Side chains at the interface of a minibinder and a MIP18 family-like protein

Our target is an arthropod protein containing a MIP18 family-like domain. The sequence used here, which may be only part of the protein, is: MLISETMKKIPLLKYSHQENKHIEQYSEKQLKVIVYDTVRSIKDPEKPFNLEDLDVVYEDGIEVSKGLNGDEYVYRIRVEFKPTIPHCNLATLIGLCIRMKLKENLHVRYKLTIRVKEGSHVLADDVNKQINDKERVAAAMENKSLKQFVLNCIKNEE

The binding site combines a loop rich in charged residues and proline with neighboring helices that offer hydrophobic surface. We start from a helical minibinder of 79 residues: SRAFVERLLREARNPANNGADAMFILLQVADSGLPEYYEEARRIVEANAEYIYREGSEPARRFAENIHDLLTRRIAEAQ

This is the structural model for those sequences.
Amino acid sequence: MLISETMKKIPLLKYSHQENKHIEQYSEKQLKVIVYDTVRSIKDPEKPFNLEDLDVVYEDGIEVSKGLNGDEYVYRIRVEFKPTIPHCNLATLIGLCIRMKLKENLHVRYKLTIRVKEGSHVLADDVNKQINDKERVAAAMENKSLKQFVLNCIKNEE
Amino acid sequence: SRAFVERLLREARNPANNGADAMFILLQVADSGLPEYYEEARRIVEANAEYIYREGSEPARRFAENIHDLLTRRIAEAQ
Repeated sequence: MLISETMKKIPLLKYSHQENKHIEQYSEKQLKVIVYDTVRSIKDPEKPFNLEDLDVVYEDGIEVSKGLNGDEYVYRIRVEFKPTIPHCNLATLIGLCIRMKLKENLHVRYKLTIRVKEGSHVLADDVNKQINDKERVAAAMENKSLKQFVLNCIKNEE
Repeated sequence: SRAFVERLLREARNPANNGADAMFILLQVADSGLPEYYEEARRIVEANAEYIYREGSEPARRFAENIHDLLTRRIAEAQ
């Protein structure tokens, strides 16, 4: 007794998933590695080292999950960083560098949240608000001196 | 406001702010529209130059150069 009437509407489910997403993109684990590899080599704005060398960024500070925005998959990426000192006036610039380098190098759809590690900065809440506010980020990047500084920190050495 | 810019200059002179962080403070002075403070701001950039070139990152050196050039241009524009 065959199952002709029990045929699932599998084409509709596949159709919805496959036509709106590129399935060969990344698993969450793969994208986590790519995100870390992208940000680890950012040059520190103050010291002559990269962010990985100073433990400002670290793999455990990166979280990736898949989500949906309508019919399309969108990754949710969270990056935590720890400034080298609690009064670092450049914490916002580090956040801008992370955001801009990911924008330059990631070619998937994503939403990004960047956070200062809790307890690592005296003004962490203010920094977090600035680096996650699209209008403030856009305004900061209109300043030629700040833009050049950020671009110099993120440019690839390879 | 003059009081705000004078506070920025005190912070930029603070020995704890002797690299790119001082340059970030002095960028705000350069953008203040108060030219009477630009010469002092540039002197602070110059006072930190040796440290930044010796101890700073390459981006910090470039930033210091850009702030010095910006202040120099804005001083000339105010004359």

None of these binders has been made or assayed, so all structures and outcomes are predictions. Each variant is built on, and compared with, the best design so far, which we call the template.

We begin in binder helix 4, with leucine in place of Ala60. This is computed to be favorable. Alanine only grazes target Pro45 and Phe149, whereas leucine rests against target Glu46, probably filling spare room. Binder Tyr51 also gains a hydrogen bond to Glu46, although binder Asn17 loses its bond to target Asn89. Leu60 joins the template.

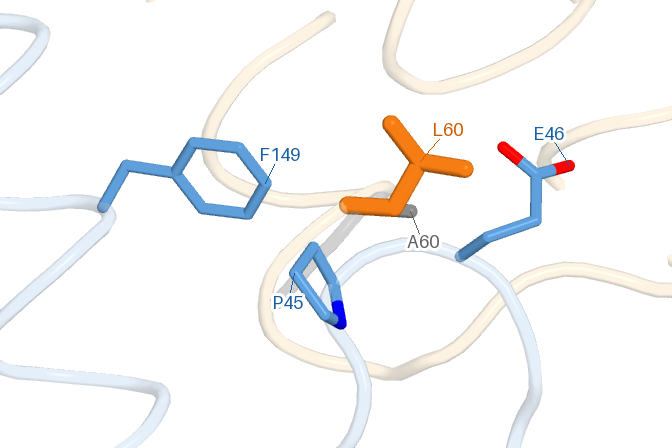
Leucine in place of Ala60 beside target Pro45, Glu46 and Phe149, with the old side chain gray, the new one orange and target residues blue. In every panel, a dashed line is a polar contact in that particular model; a bond that most other predictions lack is treated as absent in the text.

In helix 3, asparagine in place of Tyr51 is computed to be unfavorable. Tyrosine both lies against target Glu46 and hydrogen-bonds to it. Asparagine is polar too, but appears too short to reach, and makes no lasting contact. We keep tyrosine.

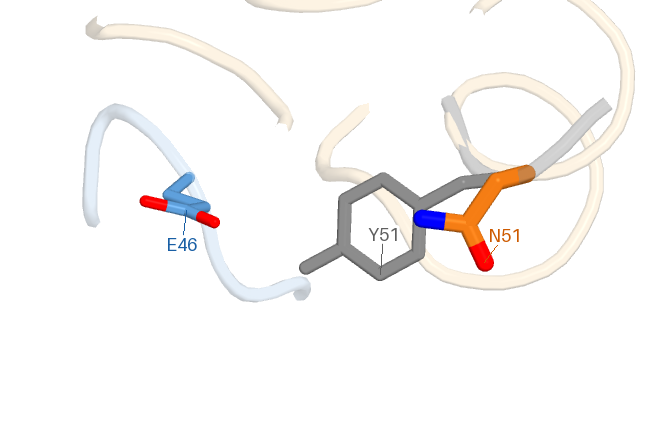
Asparagine in place of Tyr51, with target Glu46.

Lysine in place of Leu27, in helix 2, is computed to be strongly unfavorable. Leucine sits against target Ser145, while the lysine variant cannot be placed reliably on the target. The cost of partly burying a charge is one possible reason.

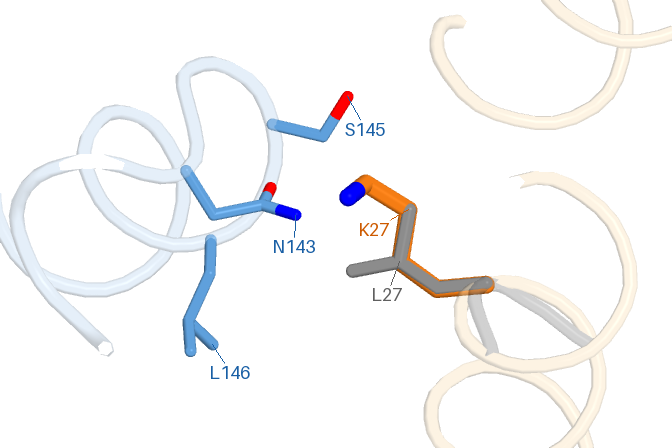
Lysine in place of Leu27, overlaid on the template's pose near target Asn143, Ser145 and Leu146.

Now we pair glutamate in place of Ala16 with arginine in place of Tyr53. The result is computed to be about neutral. Neither position holds a contact with the target before or after, which may be why the charges are tolerated. The template is unchanged.

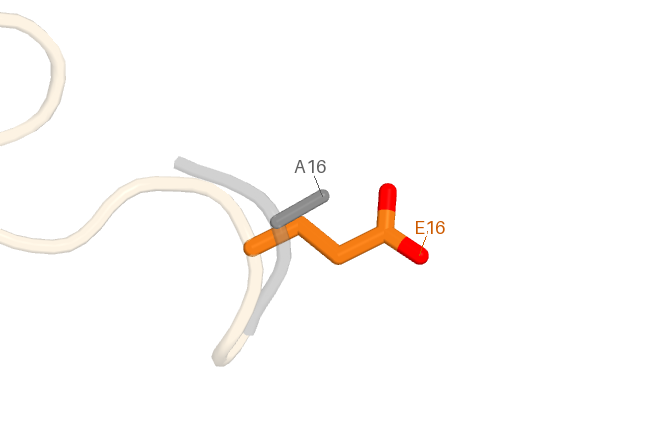
Glutamate in place of Ala16, with no target residue near enough to draw.

With methionine in place of Pro59, the change is computed to be strongly unfavorable. Both side chains meet target Lys43, Phe149, Asn152 and Cys153, so these contacts do not explain the drop. Nearby, however, binder Ser57 loses its hydrogen bond to the backbone of target Asp44. Proline's rigid ring, near the start of helix 4, may help position the preceding loop.

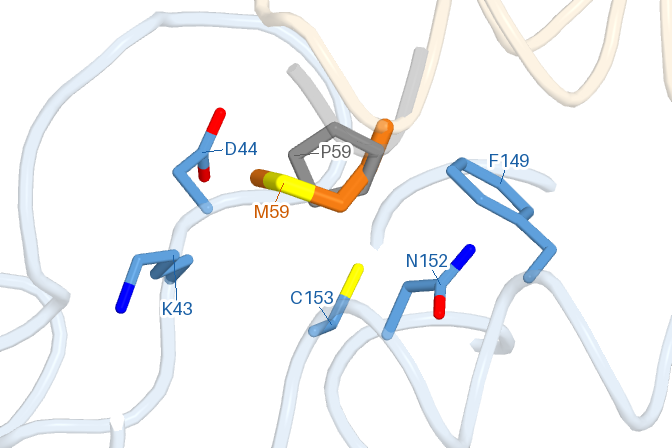
Methionine in place of Pro59, among target Lys43, Asp44, Phe149, Asn152 and Cys153.

Next door, glutamine in place of Glu58 is computed to be essentially neutral. Glutamate only brushes target Lys155, and glutamine finds no regular partner, so this charge seems to matter little. Glu58 stays.

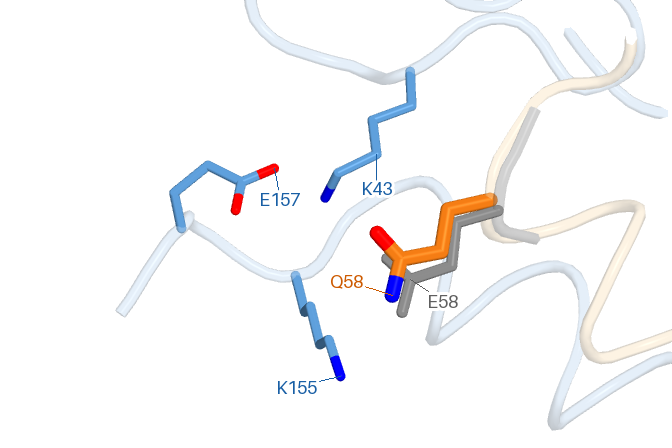
Glutamine in place of Glu58, with target Lys43, Lys155 and Glu157.

Back in helix 2, glutamate in place of Ala20 is computed to be highly unfavorable. Alanine tucks against target Pro45 while its backbone hydrogen-bonds to target Glu46. With glutamate, no dependable bound arrangement emerges. A longer, acidic side chain could crowd this spot and repel the acidic target loop.

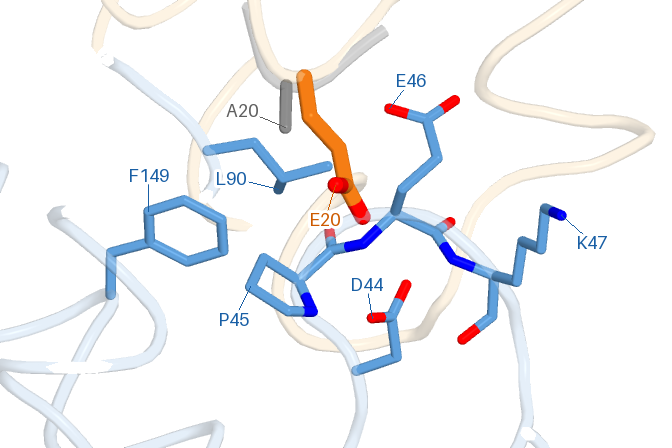
Glutamate in place of Ala20, overlaid on the template's pose near target Asp44, Pro45, Glu46 and Leu90.

Isoleucine in place of Pro59, together with serine in place of Leu70, is computed to be strongly unfavorable. Isoleucine keeps proline's partners, while serine gives up a faint contact with target Ser145. Binder Ser57 loses its side-chain hydrogen bonds to the backbone of target Asp44 and Pro45. That echoes the methionine variant, though here we cannot separate the two substitutions.

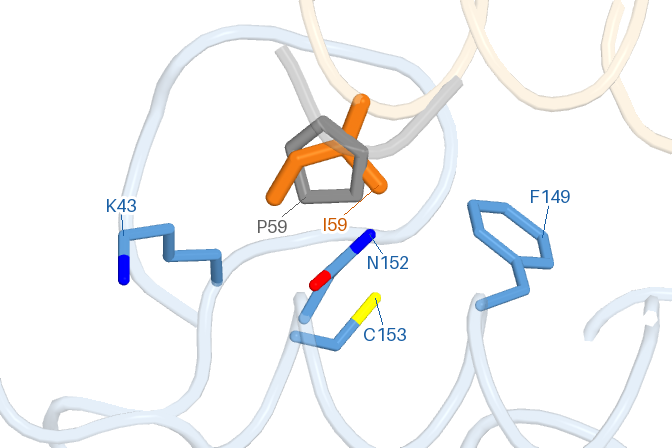
Isoleucine in place of Pro59, with target Lys43, Phe149, Asn152 and Cys153.

Consider phenylalanine in place of Glu58 along with serine in place of Phe63. The pair is computed to be very unfavorable, and the binder's placement becomes uncertain. In the template, Glu58 is peripheral, but Phe63 presses on target Ser145 and Phe149. Losing that ring is a plausible cause, although the new ring at position 58 could contribute.

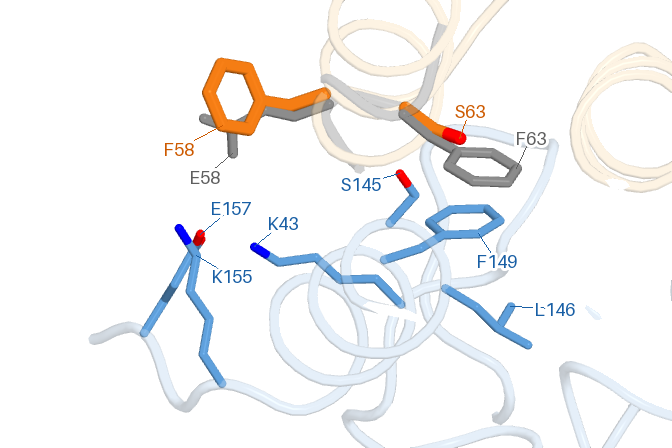
Serine in place of Phe63 and phenylalanine in place of Glu58, overlaid on the template's pose near target Lys43, Ser145, Phe149 and Lys155.

Leucine in place of Phe63, combined with phenylalanine in place of Leu70, is computed to be strongly unfavorable. We have no trustworthy complex from which to read new contacts. Leucine may not cover target Phe149 as a flat ring does, or added bulk at position 70 may intrude near target Ser145.

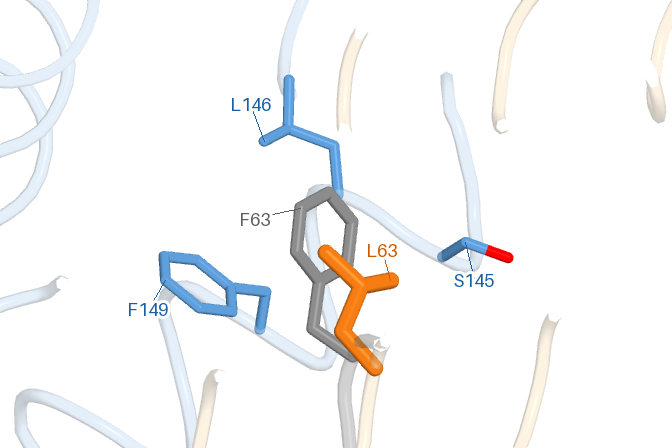
Leucine in place of Phe63, with target Ser145, Leu146 and Phe149.

Turning to the binder's loops, we take tyrosine in place of Gly19 and arginine in place of Gly56. Together they are computed to be highly unfavorable, with no clear binding position. Both glycines skim target Glu46, and Gly56 also skims target Pro48. Glycine allows close approaches and unusual backbone angles, which either loop might need.

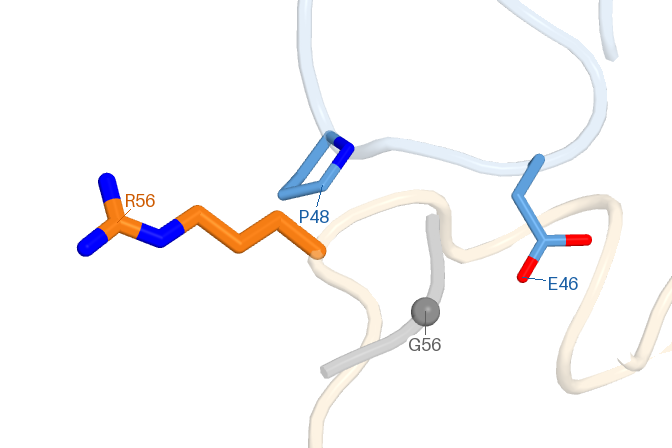
Arginine in place of Gly56, overlaid on the template's pose beside target Glu46 and Pro48.

Glutamate in place of Ser57 is computed to be unfavorable by a wide margin. Serine hydrogen-bonds to the backbone of target Asp44 and Pro45, and its own backbone pairs with that of target Glu46. A carboxylate cannot donate hydrogen bonds as the small hydroxyl does, which may be why this variant has no convincing fit.

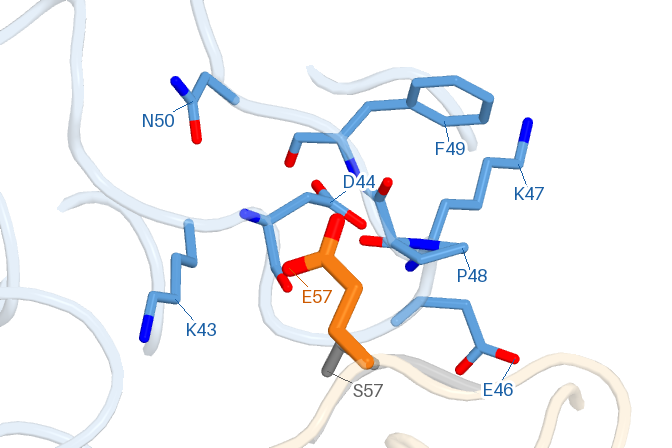
Glutamate in place of Ser57, overlaid on the template's pose near target Lys43, Asp44, Glu46 and Pro48.

Next come asparagine in place of Asp21 and glutamine in place of Arg62, a combination computed to be favorable. Aspartate hydrogen-bonds to the backbone of target Leu90; asparagine instead bonds to target His87 and Asn89 and leans on the histidine. Glutamine removes a positive charge from beside target Lys155 and lightly touches target Asn152. The backbone of binder Ala16 also gains a bond to His87. Better polar pairing, less repulsion or both could be responsible, and both substitutions enter the template.

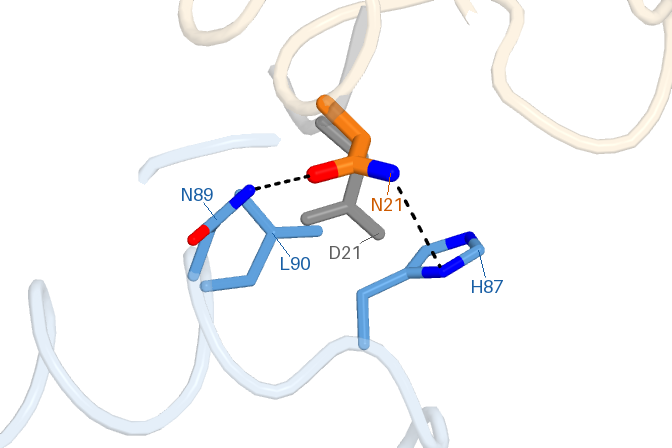
Asparagine in place of Asp21, with target His87, Asn89 and Leu90.

One helical turn along, methionine in place of Phe24 is computed to be favorable. Methionine retains the ring's contacts with target Asn89 and Leu146 and adds target Leu93, perhaps because a flexible chain follows this surface better. Binder Asn21 now also rests on Asn89, and binder Leu60 on target Phe149. We carry Met24 forward.

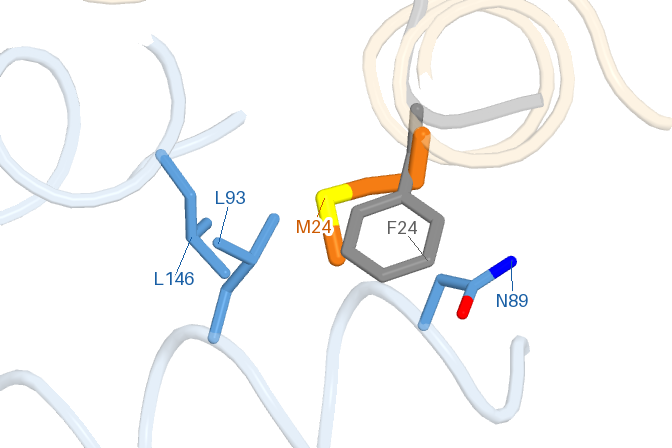
Methionine in place of Phe24, with target Asn89, Leu93 and Leu146.

Tyrosine in place of Ala20 is computed to be strongly unfavorable. It keeps the backbone bond to target Glu46, bonds to the backbone of target Asn89, and spreads over target Asn89, Leu90, Leu93 and Phe149. Yet binder Asn21 loses its hold on Asn89, and binder Ala16 its bond to target His87. The ring seems to displace its neighbors, so added contacts need not improve a design.

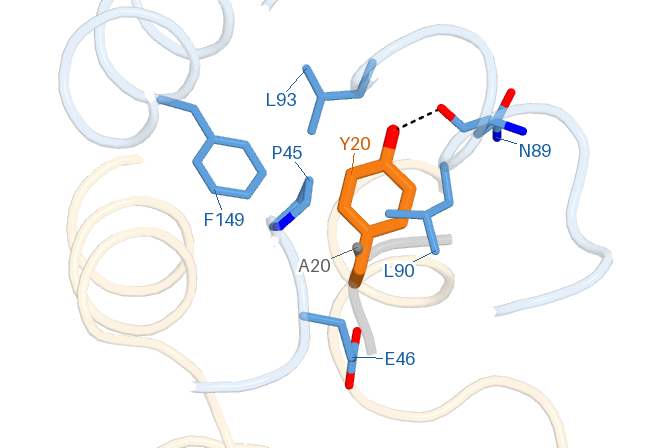
Tyrosine in place of Ala20, among target Glu46, Asn89, Leu90, Leu93 and Phe149.

With phenylalanine in place of Leu60, the effect is computed to be unfavorable. Leucine contacts target Glu46 and Phe149, but the ring keeps only Glu46, and binder Ser57 loses its bond to the backbone of target Pro45. Alanine thus looks too small here, and phenylalanine too bulky.

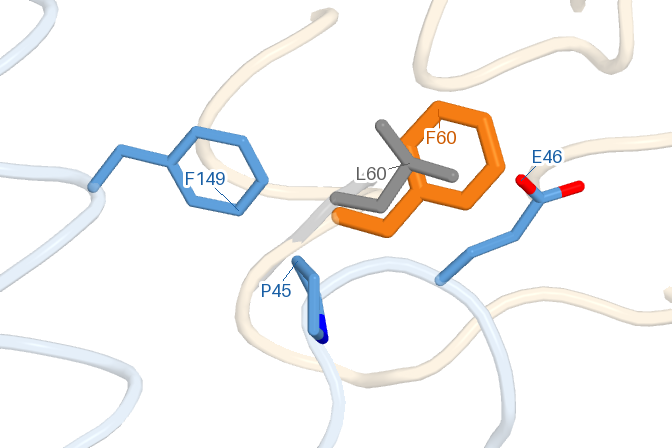
Phenylalanine in place of Leu60, with target Pro45, Glu46 and Phe149.

Tryptophan in place of Gly56 is computed to be very unfavorable. Like glycine, it makes only glancing contact with target Glu46 and Pro48. Farther away, binder Ala16 loses its bond to target His87, and binder Met24 parts from target Asn89 and Leu146, suggesting that bulk in this loop shifts how the binder sits.

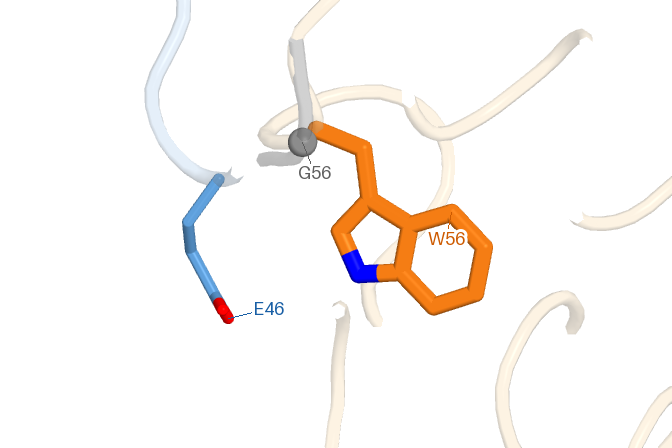
Tryptophan in place of Gly56, with target Glu46.

The best design of the series therefore carries Asn21, Met24, Leu60 and Gln62, and is computed to be far more favorable than the start, with a confidently predicted interface. Its sequence is: SRAFVERLLREARNPANNGANAMMILLQVADSGLPEYYEEARRIVEANAEYIYREGSEPLRQFAENIHDLLTRRIAEAQ

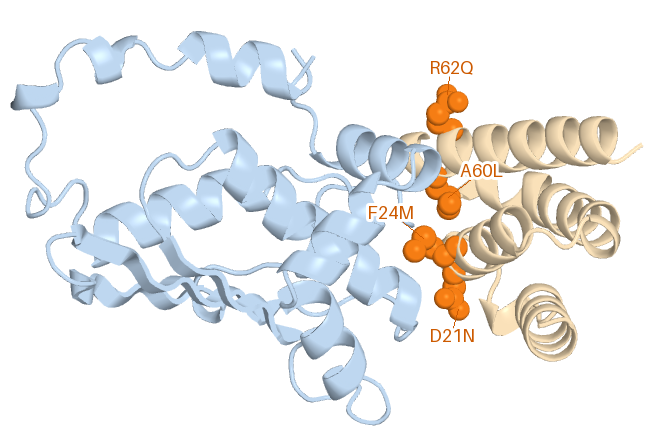
The whole complex, with the target pale blue, the binder pale orange and side chains that differ from the start as orange spheres.

So what does this target want from a binder? Along the target loop around Glu46, the predictions favor small residues at close range: alanine at binder position 20, glycine at 56 and a hydrogen-bonding serine at 57, with tyrosine reaching in from 51. Around target Ser145 and Phe149, they favor fitted hydrophobic groups: leucine at 27 and 60, proline at 59 and probably phenylalanine at 63. Toward target Leu93 and Leu146, they prefer flexible methionine at 24. Neutral amides are favored as a pair at 21, facing target His87 and Asn89, and at 62, near target Asn152.

The predictions argue against large side chains at binder positions 20 and 56, lysine at 27, glutamate at 57, a short side chain at 51, phenylalanine at 60 and the loss of Pro59. Overall, they favor filling the available space while preserving the hydrogen bonds to the target's loops.